# How a Nanobody Meets TraK: Reading an Interface One Mutation at a Time

The target is TraK, a conjugal transfer protein from Caballeronia; the chain shown may be only one domain of it: MEKMSLSQRIAAQVLAESTGPSGAVNRATFLGIQSEVQRAIEEGWSILAIHRALQDSGVISFGYQAFRRYVKALIIDKNLAGIRTNQR

The binder is a nanobody of 121 residues, and this is where it starts: QVQLQESGGGLVQAGGSLRLSCAASGRGFLVLRMGWYRQAPGKERELVATITRRGSTNYADSVRGRFTIARDNAKNTVYLQMNSLNPEDTAVYYCNATALNSETLDQYNYWGQGTQVTVSS

Computed backbone of the complex, before any changes:
Amino acid sequence: MEKMSLSQRIAAQVLAESTGPSGAVNRATFLGIQSEVQRAIEEGWSILAIHRALQDSGVISFGYQAFRRYVKALIIDKNLAGIRTNQR
Amino acid sequence: QVQLQESGGGLVQAGGSLRLSCAASGRGFLVLRMGWYRQAPGKERELVATITRRGSTNYADSVRGRFTIARDNAKNTVYLQMNSLNPEDTAVYYCNATALNSETLDQYNYWGQGTQVTVSS
Repeated sequence: MEKMSLSQRIAAQVLAESTGPSGAVNRATFLGIQSEVQRAIEEGWSILAIHRALQDSGVISFGYQAFRRYVKALIIDKNLAGIRTNQR
Repeated sequence: QVQLQESGGGLVQAGGSLRLSCAASGRGFLVLRMGWYRQAPGKERELVATITRRGSTNYADSVRGRFTIARDNAKNTVYLQMNSLNPEDTAVYYCNATALNSETLDQYNYWGQGTQVTVSS
């Protein structure tokens, strides 16, 4: 084959077919509900309770530790300007 | 851990005004809600006003229209403008803050030591 071997084409197709929910898909899903999650935090709900409600309702499929990472990275760290503005 | 520093209390005549301030300091926390509670002698501590990080306010009925809560998120500081004061407003006023630890995502409540407000007739 002129540009790609058969093995290379098979590997690319397997990778494309095996990319179910990934970090990028899970992150995009979280971004779509980020405002709702932030409001729930501000109402006083724990991160665990928010995750359970979202997972039980089928809004998200990923586990609590991934959810915590998204909350920290996409909500808390973005809103931490107030926490970190007085760093040296 | 968050530390709350209150100021602005004192003695004022009925009909007068006072402005309370409370600054939250600390590292590794996001302050979510701030507010004021008060306790008169022989009474239970009661809510006066709260304000969320997004600016949503809640007031006790007894102070609605007379007190205004405001917040400066850059300074983690909450203010209570108290107008049309009457003797029933005499109490120790306590700052309260709910803050989220940025590493653990746990939430904690913190209290100031209180500042006396005395309204004479």

## The site on the target

Both chains are numbered sequentially from their first residue. The site on TraK is mostly helical, with a short loop, G44 to S46, between helices. What does it offer a binder? There is greasy surface at I41, I47, V71, I76, L80 and I83. There are acids at E42, E43 and D77, and bases at R39, R68 and K72. The nanobody reaches it with its three binding loops, CDR1, CDR2 and CDR3.

Nothing here was measured in a laboratory: the structures are computed, and each effect is called from how a structure prediction model scores the interface. Each design is compared with the incumbent, the best design so far.

## CDR1, CDR2 and the greasy side of CDR3

What happens if the binder takes R27S/F29L/E103Q/L105F all at once? In the starting design, L105 lies against the target's I47, R68, V71 and I76, and R27 rests on Q87. E103 only grazes R68 and K72, and F29 has no steady partner. The combination is predicted to be damaging, and the incumbent stays. The model settles on no placement it trusts, so there are no new contacts to read. A bulkier phenylalanine at 105 may fit less well than leucine, but with four mutations together none can be singled out.

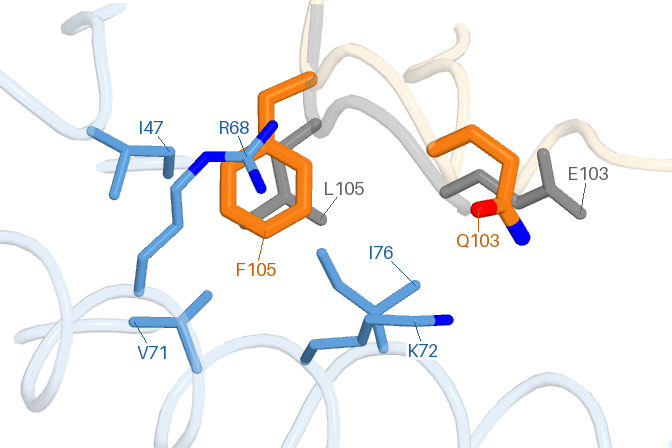
Close-up of L105F and E103Q, with the old side chains in gray, the new ones in orange and target residues I47, R68, V71, K72 and I76 in blue. Only one of the repeated predictions is pictured each time, with dashes for its possible hydrogen bonds; only those that persist from model to model count as bonds in the text.

Could a tyrosine do the work of Q107 in CDR3? The glutamine's side chain hydrogen-bonds to the backbone of I41 on the target. Q107Y is predicted to be tolerated, about level with the incumbent, which is kept. The tyrosine side chain hydrogen-bonds to the backbone of W45 instead and leans on S46, while L105 loses its contact with V71. Tyrosine is larger but still polar, which may be why one hydrogen bond can replace another.

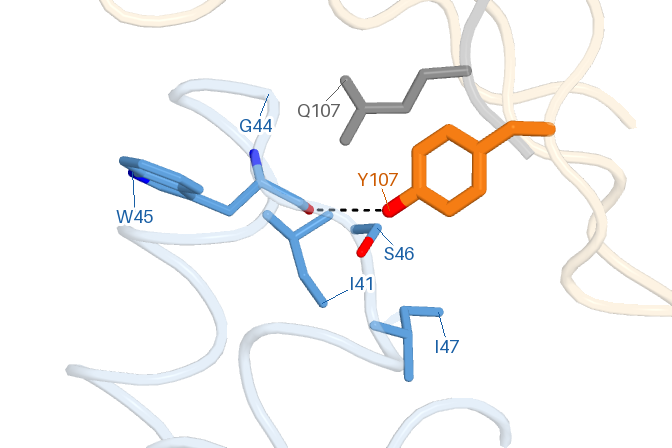
Close-up of Q107Y beside target residues I41, G44, W45, S46 and I47.

Now consider G26E/R53V/R54A/L100K, which touches all three loops. R54 pairs its charge with E42, though it also sits near the like-charged R39. L100 packs against I76, R53 grazes E42, and G26 touches nothing steadily. This design is predicted to bind more weakly, so the incumbent remains. No reliable pose emerges. One plausible cost is L100K, which puts a charge where a greasy side chain met isoleucine, but the four mutations cannot be separated.

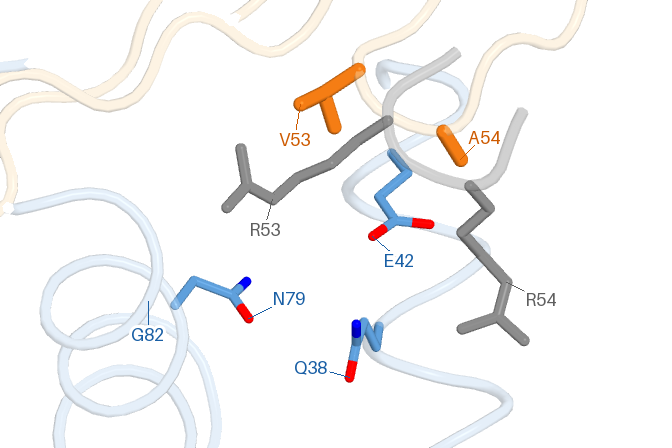
Close-up of R53V and R54A with target residues Q38, E42, N79 and G82.

What if two greasy residues in CDR1 trade sizes, as in F29L/L32F? F29 has no steady contact, and L32 only brushes I41. Even so, the pair is predicted to be damaging and is not carried forward. The model cannot place the complex with confidence. Such slight starting contacts do not explain the loss; the extra bulk of phenylalanine at 32 might crowd the site, but that is a guess about one half of a pair.

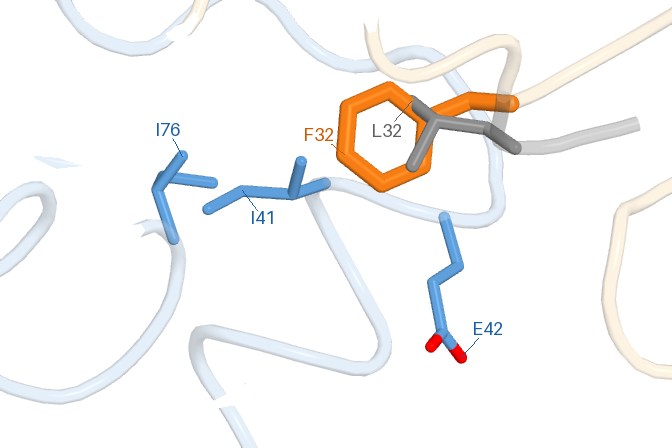
Close-up of L32F with target residues I41, E42 and I76.

## L105 and Q107 in CDR3

How much does L105 depend on being greasy? L105D asks this with a single mutation, at the residue that packs against I47, R68, V71 and I76. It is predicted to bind more weakly, and the incumbent keeps L105. The predicted pose is no longer trustworthy. The likely reason is a negative charge set among isoleucines and a valine, a poor match that the nearby R68 apparently does not rescue.

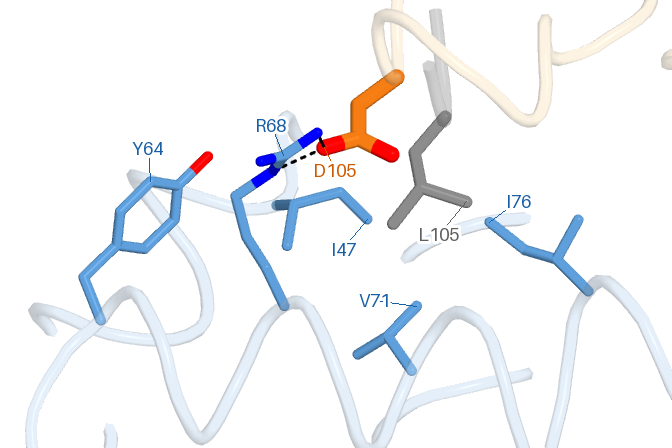
Close-up of L105D with target residues I47, Y64, R68, V71 and I76.

Does Q107 matter for its size or for its polarity? In E103D/Q107F, an aromatic ring replaces the side chain that hydrogen-bonds to the backbone of I41, and the acid that grazes R68 and K72 becomes shorter. The design is predicted to be damaging, so neither mutation is kept. No dependable contacts can be read from the model. Phenylalanine's side chain cannot hydrogen-bond, which may be the problem, though E103D came along with it.

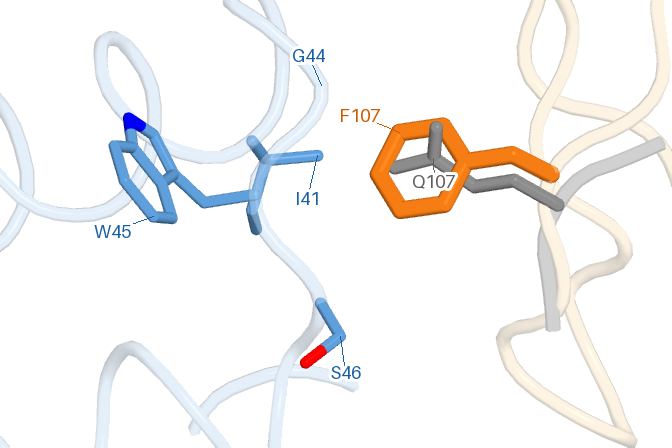
Close-up of Q107F with target residues I41, G44, W45 and S46.

And if Q107 becomes leucine, with nothing else altered? Q107L again removes the side chain that bonds to the backbone of I41, this time in isolation. Weaker binding is predicted, and the incumbent holds its place. Once more, the model offers no pose worth interpreting. Leucine is greasy and cannot replace the hydrogen bond, so the result suggests that polarity counts at this position.

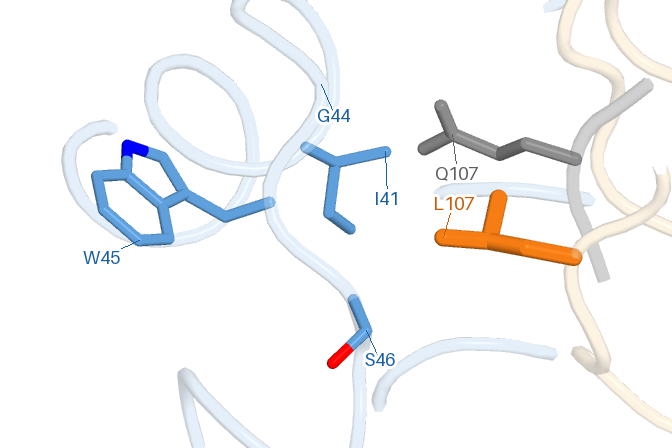
Close-up of Q107L with target residues I41, G44, W45 and S46.

## CDR2 and the neighboring loops

What does R53 contribute, if it only grazes E42? R53L exchanges its long, charged side chain for a greasy one. The mutation is predicted to be advantageous, and this design becomes the new incumbent. L53 now packs against N79 on the target. Elsewhere, Q107 gains a contact with G44 and L105 gives up V71. An uncharged side chain of fair size may simply settle better here than an arginine with little to hold.

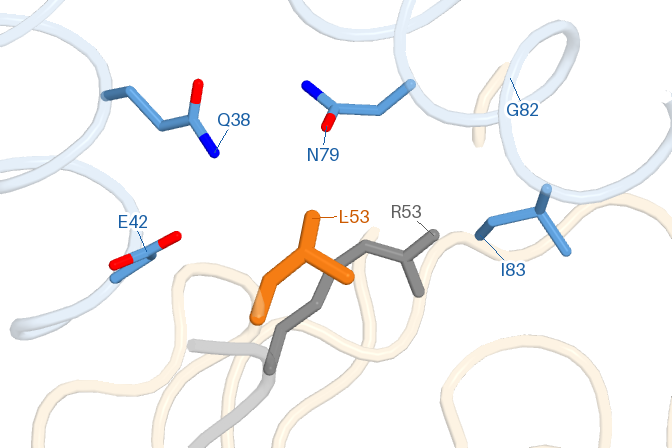
Close-up of R53L with target residues Q38, E42, N79, G82 and I83.

With L53 in place, does Q107Y fare as it did before? In this incumbent, the Q107 side chain hydrogen-bonds to the backbone of both I41 and W45 and packs on G44. This time the mutation is predicted to be damaging, and Q107 stays. Yet Y107 keeps both hydrogen bonds and the G44 contact, and adds packing on I41. The listed contacts do not explain the loss.

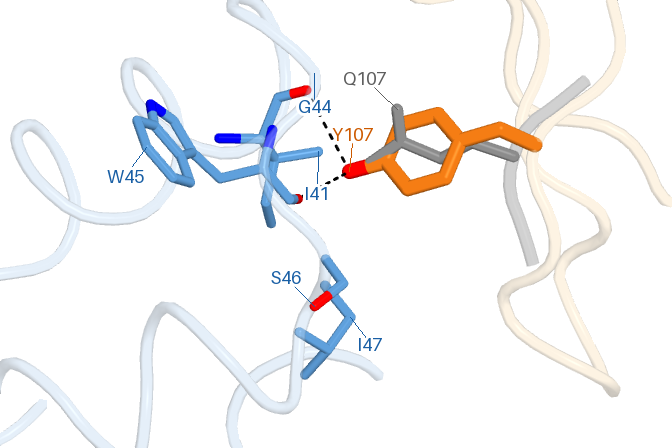
Close-up of Q107Y, made in the design carrying L53, with target residues I41, G44, W45, S46 and I47.

Can greasy side chains replace polar ones at two places, as in R54V/S102I? R54 now lies against Q38, while the backbone of S102 hydrogen-bonds to K72. The double mutant is predicted to bind more weakly and is set aside. V54 packs on E42, and I102 packs on I76 and L80 without the bond to K72. Valine offers the acidic E42 neither charge nor hydrogen bond, a possible weakness, but the share of each mutation is unknown.

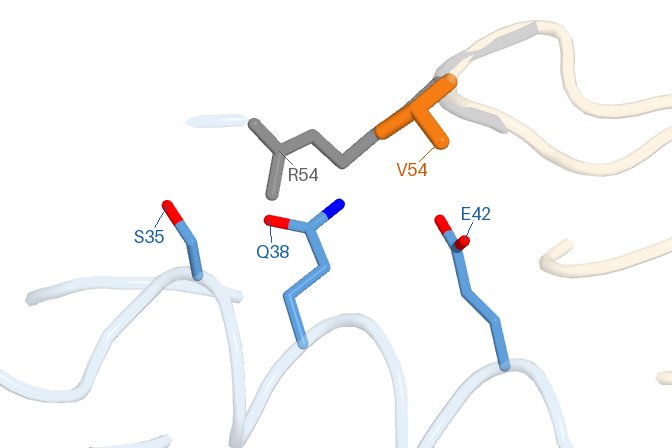
Close-up of R54V with target residues S35, Q38 and E42.

What can be made of two binder residues that touch nothing steadily? S56R/T98L changes one in CDR2 and one in CDR3. The pair is predicted to be strongly advantageous, and both mutations are carried forward. R56 forms a salt bridge with E43, despite the like charge of R39 close by, and L98 skims I41, E42, E43 and G44. Opposite charges meeting at E43 is a reasonable explanation, but T98L arrived at the same time and may share the credit.

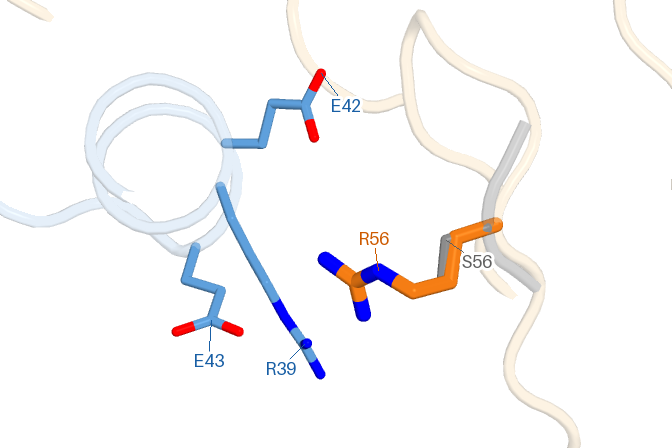
Close-up of S56R with target residues R39, E42 and E43.

How much bulk can the binder give up? F29G/L53S trims a residue that lightly touches L80 and another that packs on N79. The design is predicted to be severely damaging, leaving the incumbent in place. The whole pose shifts. G29 makes a backbone hydrogen bond to T85, but S53 finds no steady partner; L32 loses its packing on E42, R54 its hydrogen bond to S35, and R56 its salt bridge with E43. Losing greasy bulk may loosen the fit, though the two mutations cannot be told apart.

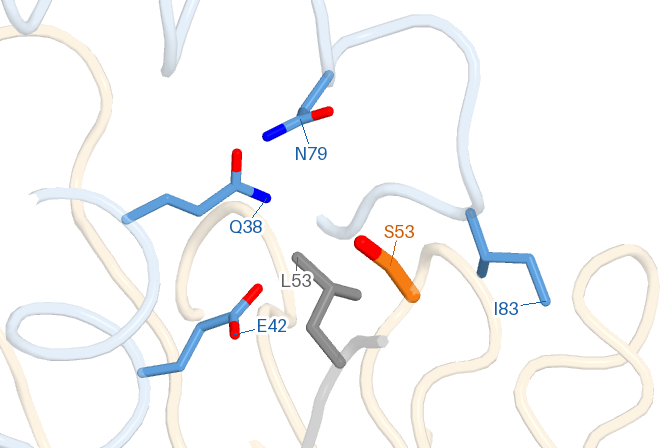
Close-up of L53S with target residues Q38, E42, N79 and I83.

Does the improved surrounding make room for Q107Y? Q107 currently packs on G44, and its side chain bonds to the backbone of W45. Here the mutation is predicted to bind far more weakly, so glutamine is retained. On paper Y107 looks busy: its side chain hydrogen-bonds to the backbone of I41 and W45, and it packs on I41, G44 and W45. L105 loses K72, but that seems too little to account for so large a drop.

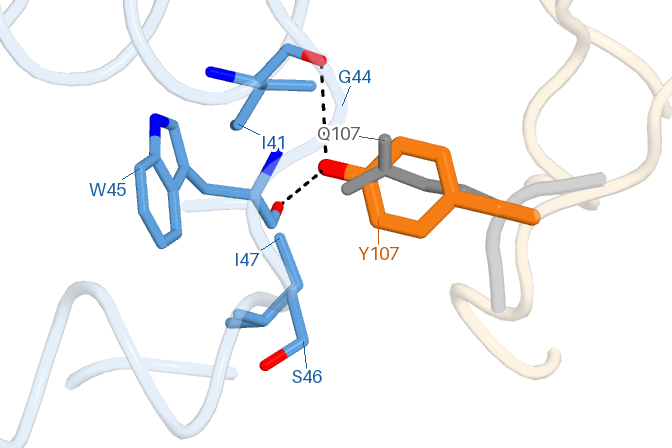
Close-up of Q107Y, made in the design carrying R56 and L98, with target residues I41, G44, W45, S46 and I47.

## The charged rim at E42 and K72

What follows when four positions change together, in L32V/R54S/T57I/E103D? L32 packs on I41 and E42. R54 is well occupied, with a salt bridge to E42, hydrogen bonds to S35 and packing on Q38. T57 is idle, and E103 grazes R68 and K72. The design is predicted to be advantageous and becomes the incumbent with all four mutations. V32 keeps both of its contacts, S54 hydrogen-bonds to E42 through backbone and side chain, and D103 forms a salt bridge with K72. I57 remains idle, T52 gains a hydrogen bond to E42, and L100 moves from I76 to I41. A small polar serine may suit E42, but the gain belongs to the group.

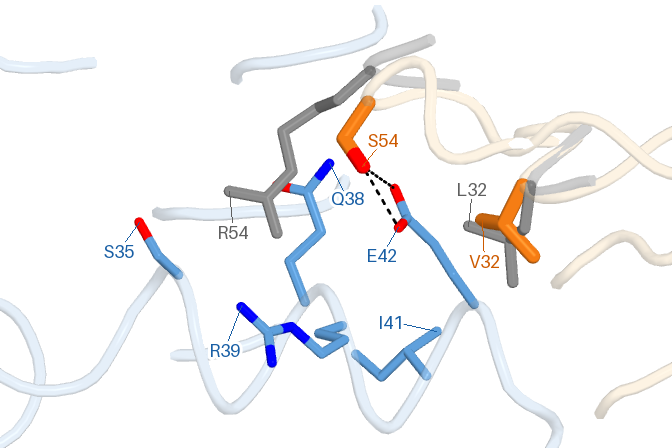
Close-up of R54S and L32V with target residues S35, Q38, R39, I41 and E42.

Is the salt bridge between D103 and K72 worth much by itself? D103N keeps the side chain's size and polarity but removes its charge. It is predicted to be tolerated, with little to separate it from the incumbent, which keeps D103. N103 merely grazes R68 and K72, and Q107 picks up G44. The charge pair may therefore add little on its own.

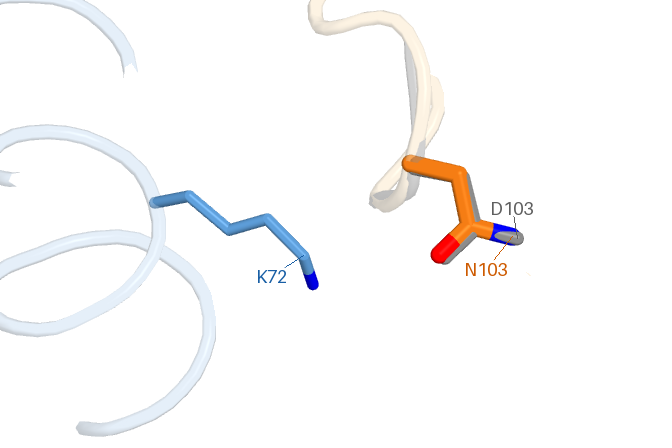
Close-up of D103N with target residue K72.

What if several contacts are disturbed at once, by V32D/R56E/L105D/Q107N? V32 packs on I41 and E42, and R56 on R39. L105 covers I47, R68, V71 and K72, while the Q107 side chain bonds to the backbone of W45. The design is predicted to be heavily damaging, and none of it is kept. The model has no placement to stand behind. Acids replacing greasy residues at 32 and 105 are likely contributors, in keeping with L105D alone, but the four effects remain tangled.

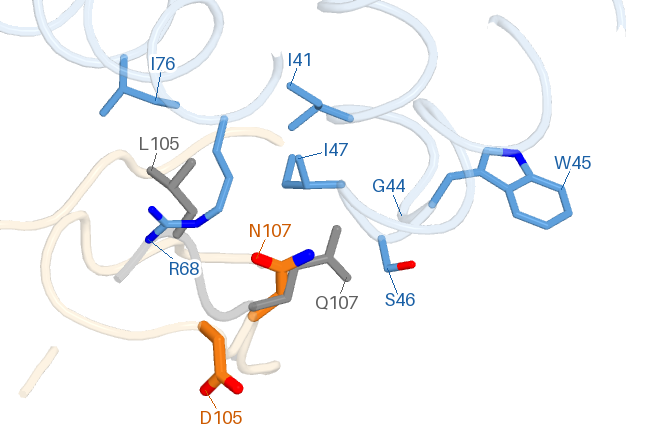
L105D and Q107N laid onto the earlier design's pose, with target residues I41, G44, W45, S46, I47, R68 and I76.

Would larger side chains at 32 and 54 serve better? V32L/S54R restores a leucine that faces I41 and E42, and an arginine where serine makes its two hydrogen bonds to E42. The result is predicted to bind more weakly, and the incumbent stands. L32 keeps the same contacts, while R54 packs on Q38 and E42 without those hydrogen bonds. L100 returns from I41 to I76, D103 loses its salt bridge, and L105 loses V71. The missing bonds to E42 may matter, though both mutations could contribute.

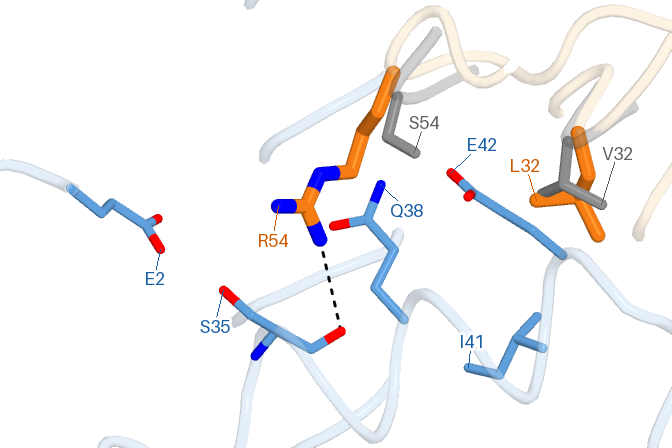
Close-up of S54R and V32L with target residues E2, S35, Q38, I41 and E42.

## The assembled interface

The best design is therefore the incumbent that carries R53L, S56R, T98L, L32V, R54S, T57I and E103D. It is predicted to bind far more tightly than the starting design, and the model is confident of its interface: QVQLQESGGGLVQAGGSLRLSCAASGRGFLVVRMGWYRQAPGKERELVATITLSGRINYADSVRGRFTIARDNAKNTVYLQMNSLNPEDTAVYYCNALALNSDTLDQYNYWGQGTQVTVSS

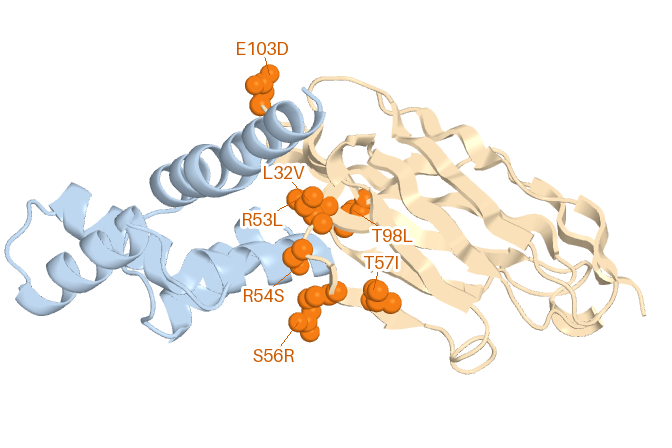
The whole final complex, with the target in pale blue, the binder in pale orange and the side chains that differ from the start as orange spheres.

## What this target wants from a binder

The predictions favor a greasy center. L105 in CDR3 covers I47, R68, V71 and K72 and should stay uncharged: aspartate is predicted to be damaging there even alone. L100 on I41 and L30 on I76, N79 and L80 extend that surface. At 53, leucine is the favored choice, on the evidence of a single mutation. At 32, valine sits in the best design, while leucine, phenylalanine and aspartate appear only in losing combinations from their respective incumbents, so that preference is less certain.

Around the center, the predictions favor polar groups. Q107 bonds through its side chain to the target's backbone; leucine is predicted to weaken binding, and tyrosine goes from tolerated to strongly damaging as the design around it changes. Near E42, serine at 54 and threonine at 52 supply hydrogen bonds, and the side chain of R33 bonds to the backbone of E42 and E43. The backbones of S102 and T104 bond to K72 and R68.

Charge calls for more caution. Arginine at 56 arrived with a large predicted gain, but alongside T98L, and in the final model it packs on R39 with no salt bridge to E43. D103 pairs with K72, yet asparagine does about as well. The predictions favor avoiding acids in the greasy center, keeping glutamine at 107, and not judging a mutation by its number of contacts alone.